Client: What is the target, and where does the binder sit?

Consultant: It is a bacterial NAD(P)-binding domain-containing protein. The site is a largely hydrophobic patch formed by a helical stretch and nearby loops. All structures and binding outcomes here are computed predictions, not assay measurements.

Client: The target sequence is: MNIAIFGATGFSGKDILHEVLAQNHKVTILVRNISAITIQHPNLTILQGNVLNATDVAKALTNQDVVINSLGVGGKGDGKPTTFISDATKIIVEEMEKQKVPRLIAMSNIGAGNSVAFQPKLFTKFILPYFMKWLQVIIDDKNRMEPIIMQSSLQWIILRFPNITDKPAKKTISTSLDGECLKMSITNKDVASFMVKQITDDTFLRQAPSVSN

The starting design, a 69-residue minibinder with three helices, is: SREIVEGYAEMMLDIFKNMNPKERAEVKAKAEDLLEKALADEENRDEEFIAFLQVLLELIDEQLAAEAQ

Folding the sequences together gives this model.
Amino acid sequence: MNIAIFGATGFSGKDILHEVLAQNHKVTILVRNISAITIQHPNLTILQGNVLNATDVAKALTNQDVVINSLGVGGKGDGKPTTFISDATKIIVEEMEKQKVPRLIAMSNIGAGNSVAFQPKLFTKFILPYFMKWLQVIIDDKNRMEPIIMQSSLQWIILRFPNITDKPAKKTISTSLDGECLKMSITNKDVASFMVKQITDDTFLRQAPSVSN
Amino acid sequence: SREIVEGYAEMMLDIFKNMNPKERAEVKAKAEDLLEKALADEENRDEEFIAFLQVLLELIDEQLAAEAQ
Repeated sequence: MNIAIFGATGFSGKDILHEVLAQNHKVTILVRNISAITIQHPNLTILQGNVLNATDVAKALTNQDVVINSLGVGGKGDGKPTTFISDATKIIVEEMEKQKVPRLIAMSNIGAGNSVAFQPKLFTKFILPYFMKWLQVIIDDKNRMEPIIMQSSLQWIILRFPNITDKPAKKTISTSLDGECLKMSITNKDVASFMVKQITDDTFLRQAPSVSN
Repeated sequence: SREIVEGYAEMMLDIFKNMNPKERAEVKAKAEDLLEKALADEENRDEEFIAFLQVLLELIDEQLAAEAQ
């Protein structure tokens, strides 16, 4: 299939790119700096551009079947309020609708949307306000992003992850729509495997499961 | 649950280990203050939050004692 990936240079995006190529998909990525990509693959097309530029996004979406949105702010970012993820997502969704690119798989966070109720009070009362304000800034932007996707005409799937670790894959996945059986983290390789599975799996079509292990 | 409490307390200990002495004192003082307030809230006692703060403070004290050796 023809896959466009946004955020392919990020922590999760690199593993997602590797997994999509390993499954013999044709992949197009849009990156600010081509030198950030050292991988060479006959199925990989690298476009230089800015995800906040509609013309650049339109070029990346040419003849695509599926979009994977793994955009972030570079780890923790600078901790200041941002609309980058939601602004970029709005452009992506609008260009997908114009070009009739049907499917969007988007990375989000536990704490966005109705999953705010799934966060333990020890996390919301102590950890977030005193030690992880940067994460709340990202969740706030995801809360702008999710309605943009949900109100679209696309075959969208939103995957809400907890803390993403760089540990070896566990290969077992817990999914939850109601907060039951959530773990406090997920491995980056299992994030990548599960994101790529959504290319063809309709189980969570137009849903936003929380995903952990 | 106990698993959630211990998991988050261990995560916070890892963050604590990378702090300078001023930041460490502020973390410990804030955890002590919140524990005192949580124990005093007789109408809406949050037993999971209390357990988390108690485990965290125990881990912090063990870490500081180990570093003093």

Binder Met12, on helix 1, rests against target Ile127 and Phe131. How does the M12L mutant bind compared with the start?

Consultant: It is predicted to bind more weakly, so the start remains the parent, the best design so far. The mutant has no reliable placement on the target. Perhaps branched leucine cannot follow methionine's flexible reach.

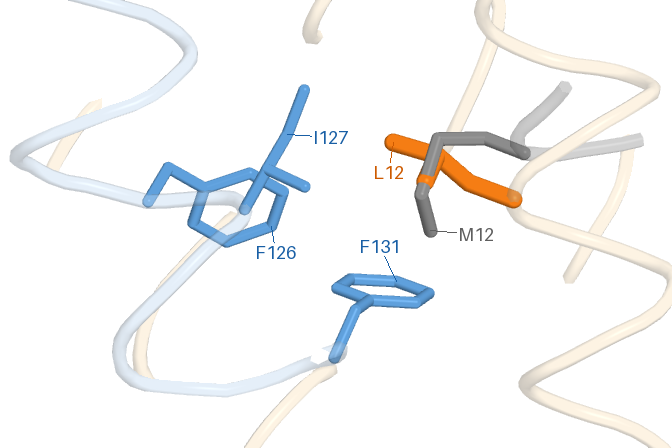
M12L, with the old side chain in gray, the new one in orange, and target Phe126, Ile127 and Phe131 in blue. In every panel, a dashed line is a polar contact in that particular model; the text follows the consensus of the predictions, so the two can differ.

Client: True or false: M12F, replacing that same methionine, would favor binding.

Consultant: False; it is predicted to disfavor binding. Again the placement is uncertain. Both replacements are hydrophobic, which suggests that shape or flexibility matters here too.

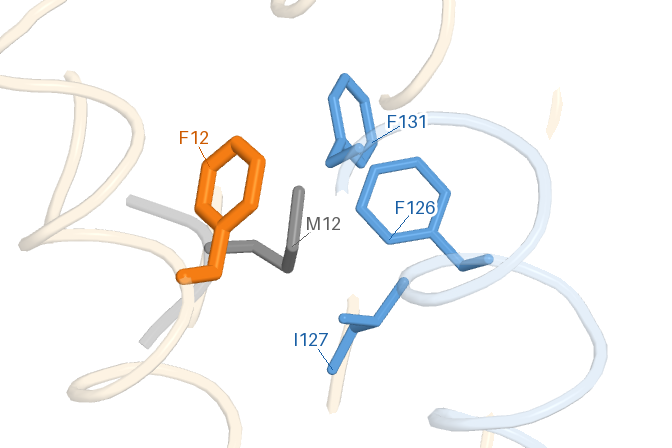
M12F beside target Phe126, Ile127 and Phe131.

Client: Binder Tyr8 touches target Pro120, Leu122, Phe123, Ile127 and Met184, while binder Phe52, on helix 3, meets Leu122, Phe126 and Ile127. Assume Y8V and F52W are introduced together. Is binding predicted to drop?

Consultant: Yes, it is predicted to drop, and no dependable pose emerges. Valine may leave a gap or tryptophan may crowd the patch, but the two effects cannot be separated.

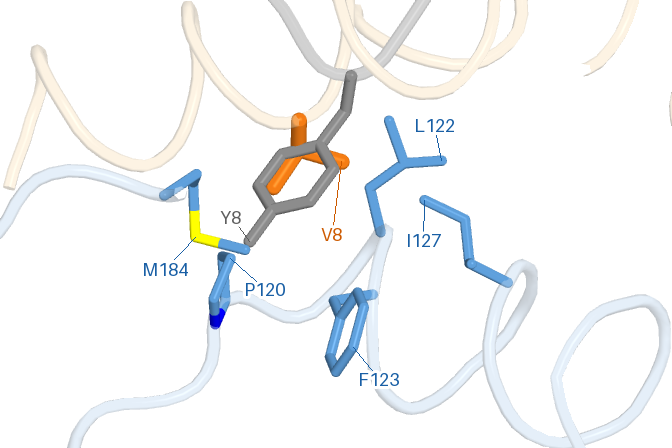
Y8V with target Pro120, Leu122, Phe123, Ile127 and Met184.

Client: Binder Leu34, on helix 2, leans on target Phe126. Does L34S hurt binding?

Consultant: No, it is predicted to help, and this mutant becomes the parent. Serine is smaller and polar, yet still touches Phe126. The contacts do not explain the gain.

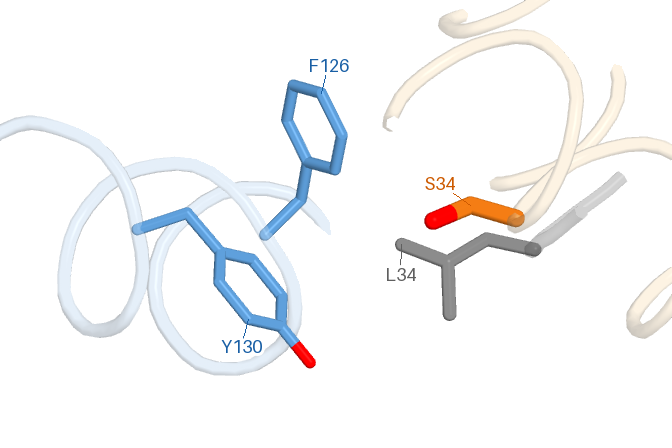
L34S near target Phe126 and Tyr130.

Client: Binder Val5, on helix 1, only grazes target Leu122. With V5I, is binding tightened or loosened?

Consultant: Loosened, going by the prediction. Isoleucine also just brushes Leu122, and binder Lys30 loses contact with target Phe126. The extra carbon seems to buy no useful packing.

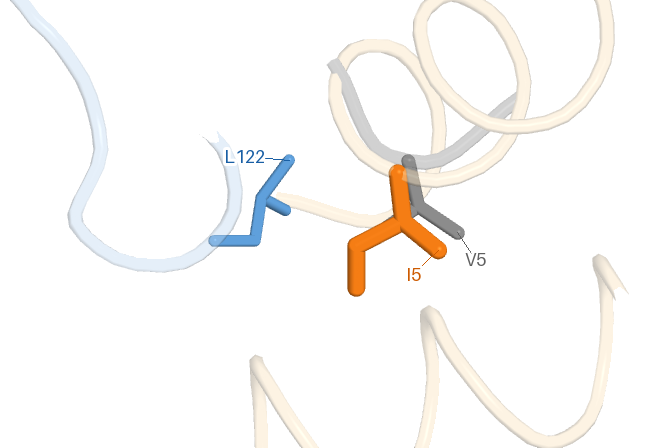
V5I next to target Leu122.

Client: Y8W replaces the binder tyrosine lying among target Pro120, Leu122, Phe123, Ile127 and Met184. How does this mutant compare with the parent?

Consultant: Its predicted binding is weaker. Tryptophan keeps the same partners, but binder Lys30 again comes off target Phe126. The larger ring may nudge the binder out of its fit.

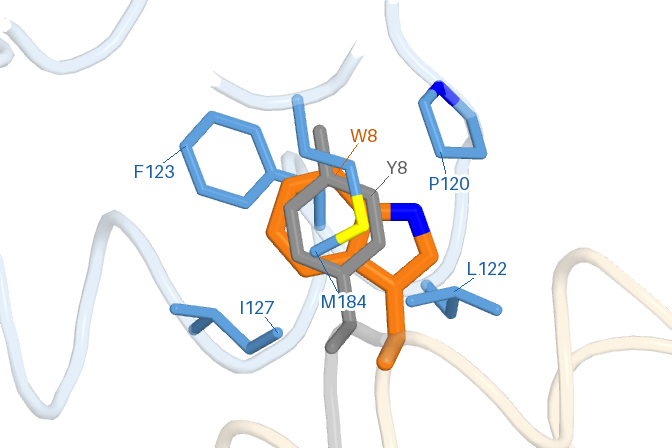
Y8W among target Pro120, Leu122, Phe123, Ile127 and Met184.

Client: Binder Gln63, on helix 3, has no lasting contact with the target. True or false: Q63E would favor binding.

Consultant: False; predicted binding is about the same, and the parent stays. Glutamate makes no consistent contact either, so its charge probably has little to act on.

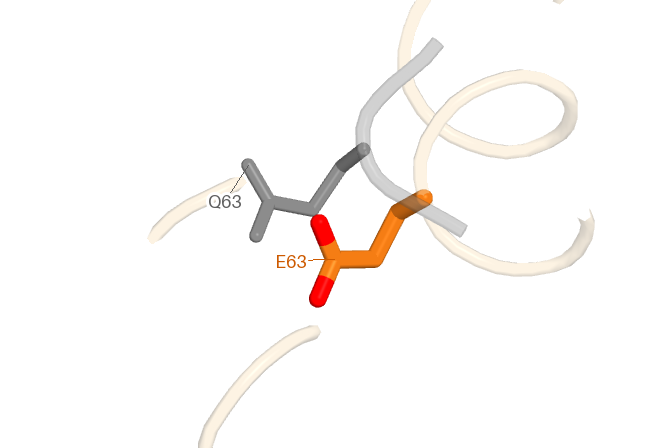
Q63E, with no target residue near enough to show.

Client: Assume F52Y is introduced, where the binder's phenylalanine meets target Leu122, Phe126 and Ile127. Is binding expected to drop?

Consultant: Yes, it is expected to drop sharply. Tyrosine keeps Leu122 but trades Phe126 and Ile127 for Pro120 and Lys121. Binder Asp46 gains a salt bridge to target Lys121, while binder Glu48 leaves Leu122. A hydroxyl is costly to bury without a partner, which may drive the ring from its hydrophobic seat.

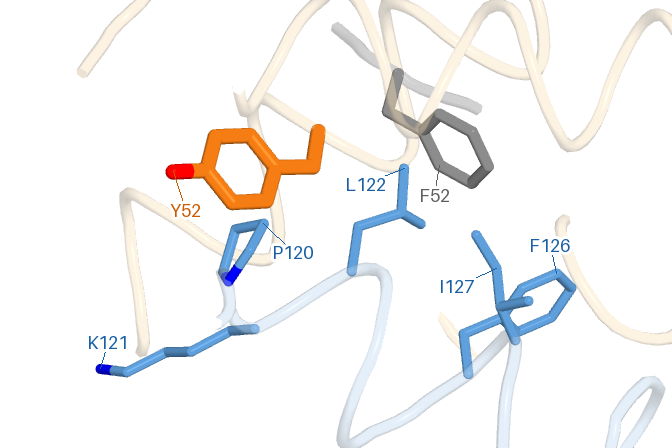
F52Y with target Pro120, Lys121, Leu122, Phe126 and Ile127.

Client: Next to Phe52, binder Leu53 touches target Phe126 in the parent. Does combining F52Y with L53A hurt binding?

Consultant: Yes, it hurts predicted binding badly, leaving no trustworthy pose. Shrinking the neighbor does not rescue the tyrosine, and may simply remove more hydrophobic surface.

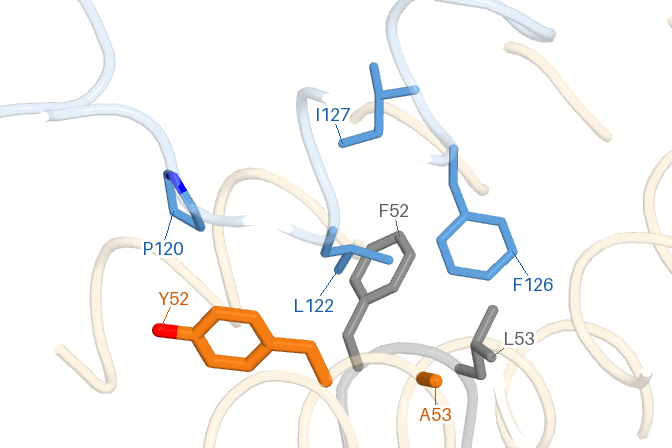
F52Y and L53A with target Pro120, Leu122, Phe126 and Ile127.

Client: With L53V alone, changing that leucine against target Phe126, is binding tightened or loosened?

Consultant: Greatly loosened, as modelled. Valine has no stable hold on the target. Binder Lys30 and Ala31 also lose Phe126, and binder Met11 loses Ile127, although binder Ile15 picks up Met132. Leucine's extra reach probably helps seat the helices around Phe126.

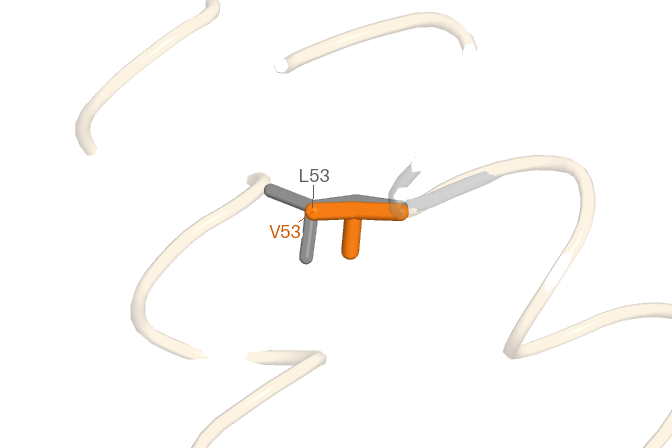
L53V, with the old binder laid onto the new pose and no target residue near enough to show.

Client: Binder Phe49, on helix 3, lies against target Leu122, Lys125 and Phe126. How does the F49W mutant bind?

Consultant: Far more weakly than the parent, by prediction. Its placement is too uncertain to read contacts from, but the bulkier ring may not fit this parent's arrangement.

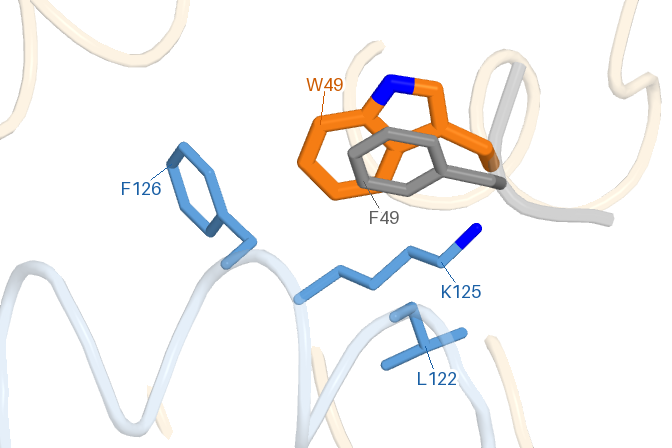
F49W beside target Leu122, Lys125 and Phe126.

Client: True or false: F49N, replacing that same ring, would favor binding.

Consultant: False; it is predicted to disfavor binding strongly. No convincing pose appears. This parent seems to depend on packing that a small, polar asparagine cannot supply.

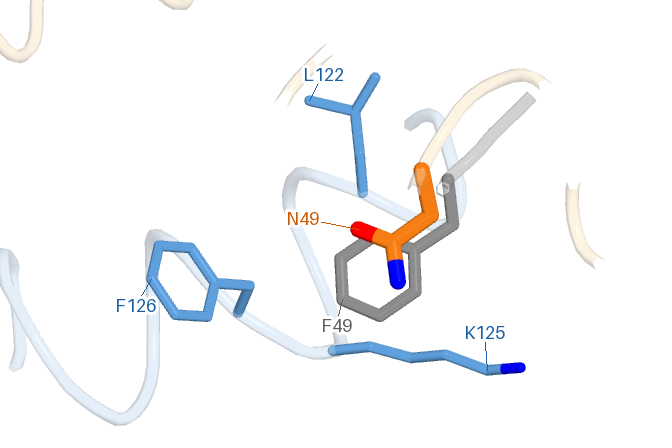
F49N beside target Leu122, Lys125 and Phe126.

Client: Binder Val27, on helix 2, touches target Phe131. Assume V27W is introduced. Is binding predicted to drop?

Consultant: No, it is predicted to rise, and this becomes the parent, carrying L34S as well. Tryptophan still meets Phe131, but the binder shifts. Its Met11 reaches target Asn163, its Met12 reaches Met132, and its Asp14 forms a salt bridge with Lys167. Meanwhile Met11 gives up Ile127, and binder Lys30 and Ala31 give up Phe126. The broad ring may cover Phe131 better, or the gain may come from reseating helix 1.

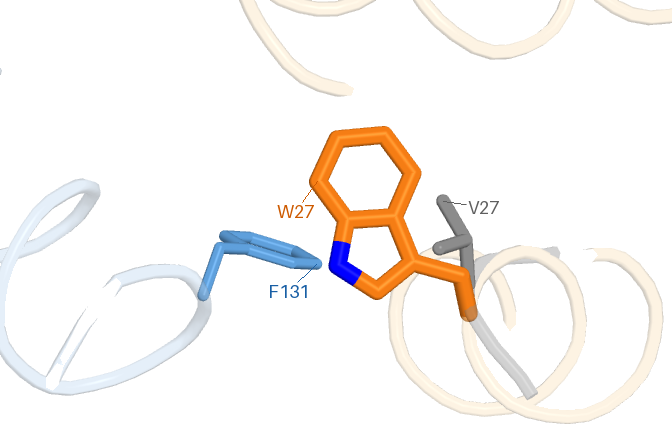
V27W with target Phe131, the old binder laid onto the new pose.

Client: In this parent, binder Ser34 touches target Tyr130, and binder Phe49 touches Leu122, Phe126 and Tyr130. Does S34L together with F49N hurt binding?

Consultant: No, the pair is predicted to help, and both mutations carry forward. The restored Leu34 spans target Phe126, Tyr130 and Phe131, while Asn49 keeps only Phe126. Binder Phe52 and Leu53 regain Phe126, binder Asp46 loses it, and binder Lys30 stops packing against Tyr130.

Plausibly, in the shifted pose, leucine fills the space among the target's aromatic rings and makes Phe49 dispensable. Neither mutation is isolated in this parent, so neither gets the credit alone.

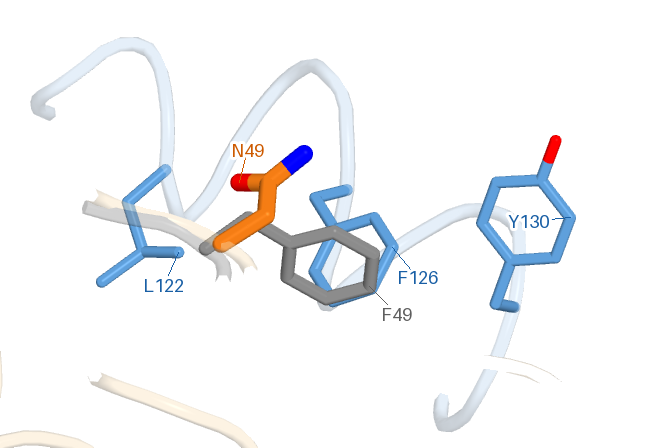
F49N with target Leu122, Phe126 and Tyr130.

Client: Binder Arg45 sits in a loop without a persistent target contact. With R45Y, is binding tightened or loosened?

Consultant: Seemingly neither in the prediction, so the parent is kept. Tyrosine reaches target Phe126 while binder Leu34 loses it, so one contact may merely replace another.

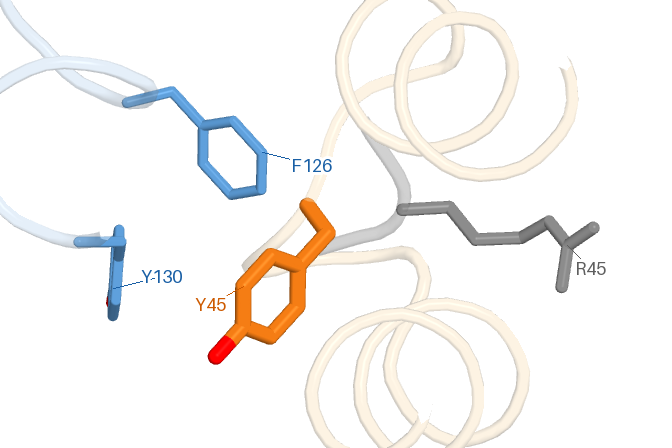
R45Y with target Phe126 and Tyr130, the old binder laid onto the new pose.

Client: Binder Phe52 sits against target Leu122, Phe126 and Ile127 in this parent too. How does the F52Q mutant bind?

Consultant: It is predicted to bind far more weakly. Glutamine contacts target Lys121 and Leu122 and hydrogen-bonds to their backbone, and the binder moves. Its Met11 trades Asn163 for Ile127, its Ile15 loses Met132, and its Ala31 gains Phe126. Its Lys30 rests against Tyr130 but loses a hydrogen bond to that residue's backbone. As with tyrosine, new polar interactions apparently cannot replace a ring seated on Phe126 and Ile127.

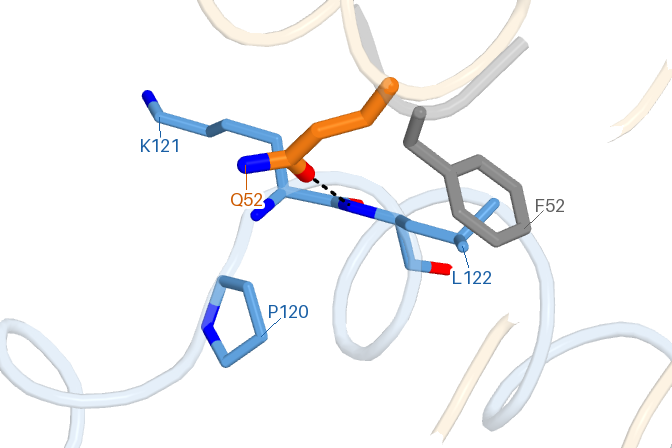
F52Q with target Pro120, Lys121 and Leu122, the old binder laid onto the new pose.

Client: Which design is best overall?

Consultant: The one carrying V27W and F49N, with position 34 back to leucine. It is predicted to bind far better than the start, with a confidently modelled interface. Its sequence is: SREIVEGYAEMMLDIFKNMNPKERAEWKAKAEDLLEKALADEENRDEENIAFLQVLLELIDEQLAAEAQ

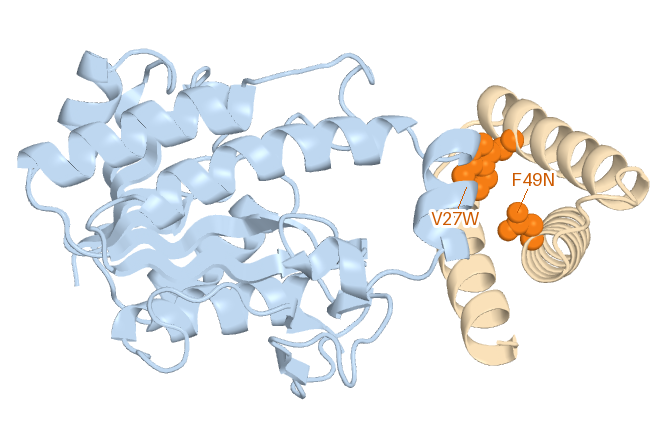
The final complex, with the target pale blue, the binder pale orange, and the V27W and F49N side chains as orange spheres.

Client: What does this target want from a binder?

Consultant: The predictions favor close hydrophobic cover of target Leu122, Phe126, Ile127 and Phe131. On the binder's helix 1, that means the Tyr8 ring and flexible Met12, with Ile4, Met11 and Ile15 adding contacts. On helix 2, they favor a large aromatic, Trp27, against Phe131, alongside Leu34 among the target's rings and Lys30 bonding to the backbone of Tyr130. On helix 3, they favor the nonpolar ring of Phe52 and the full reach of Leu53.

They disfavor polar groups at binder position 52, shorter side chains at 53, leucine or phenylalanine at 12, and extra bulk at 5, 8 or 49, at least in the parents where those mutations appear. Positions 34 and 49 depend on context: the predictions favor Asn49 with Trp27 and Leu34, but strongly disfavor it with Val27 and Ser34.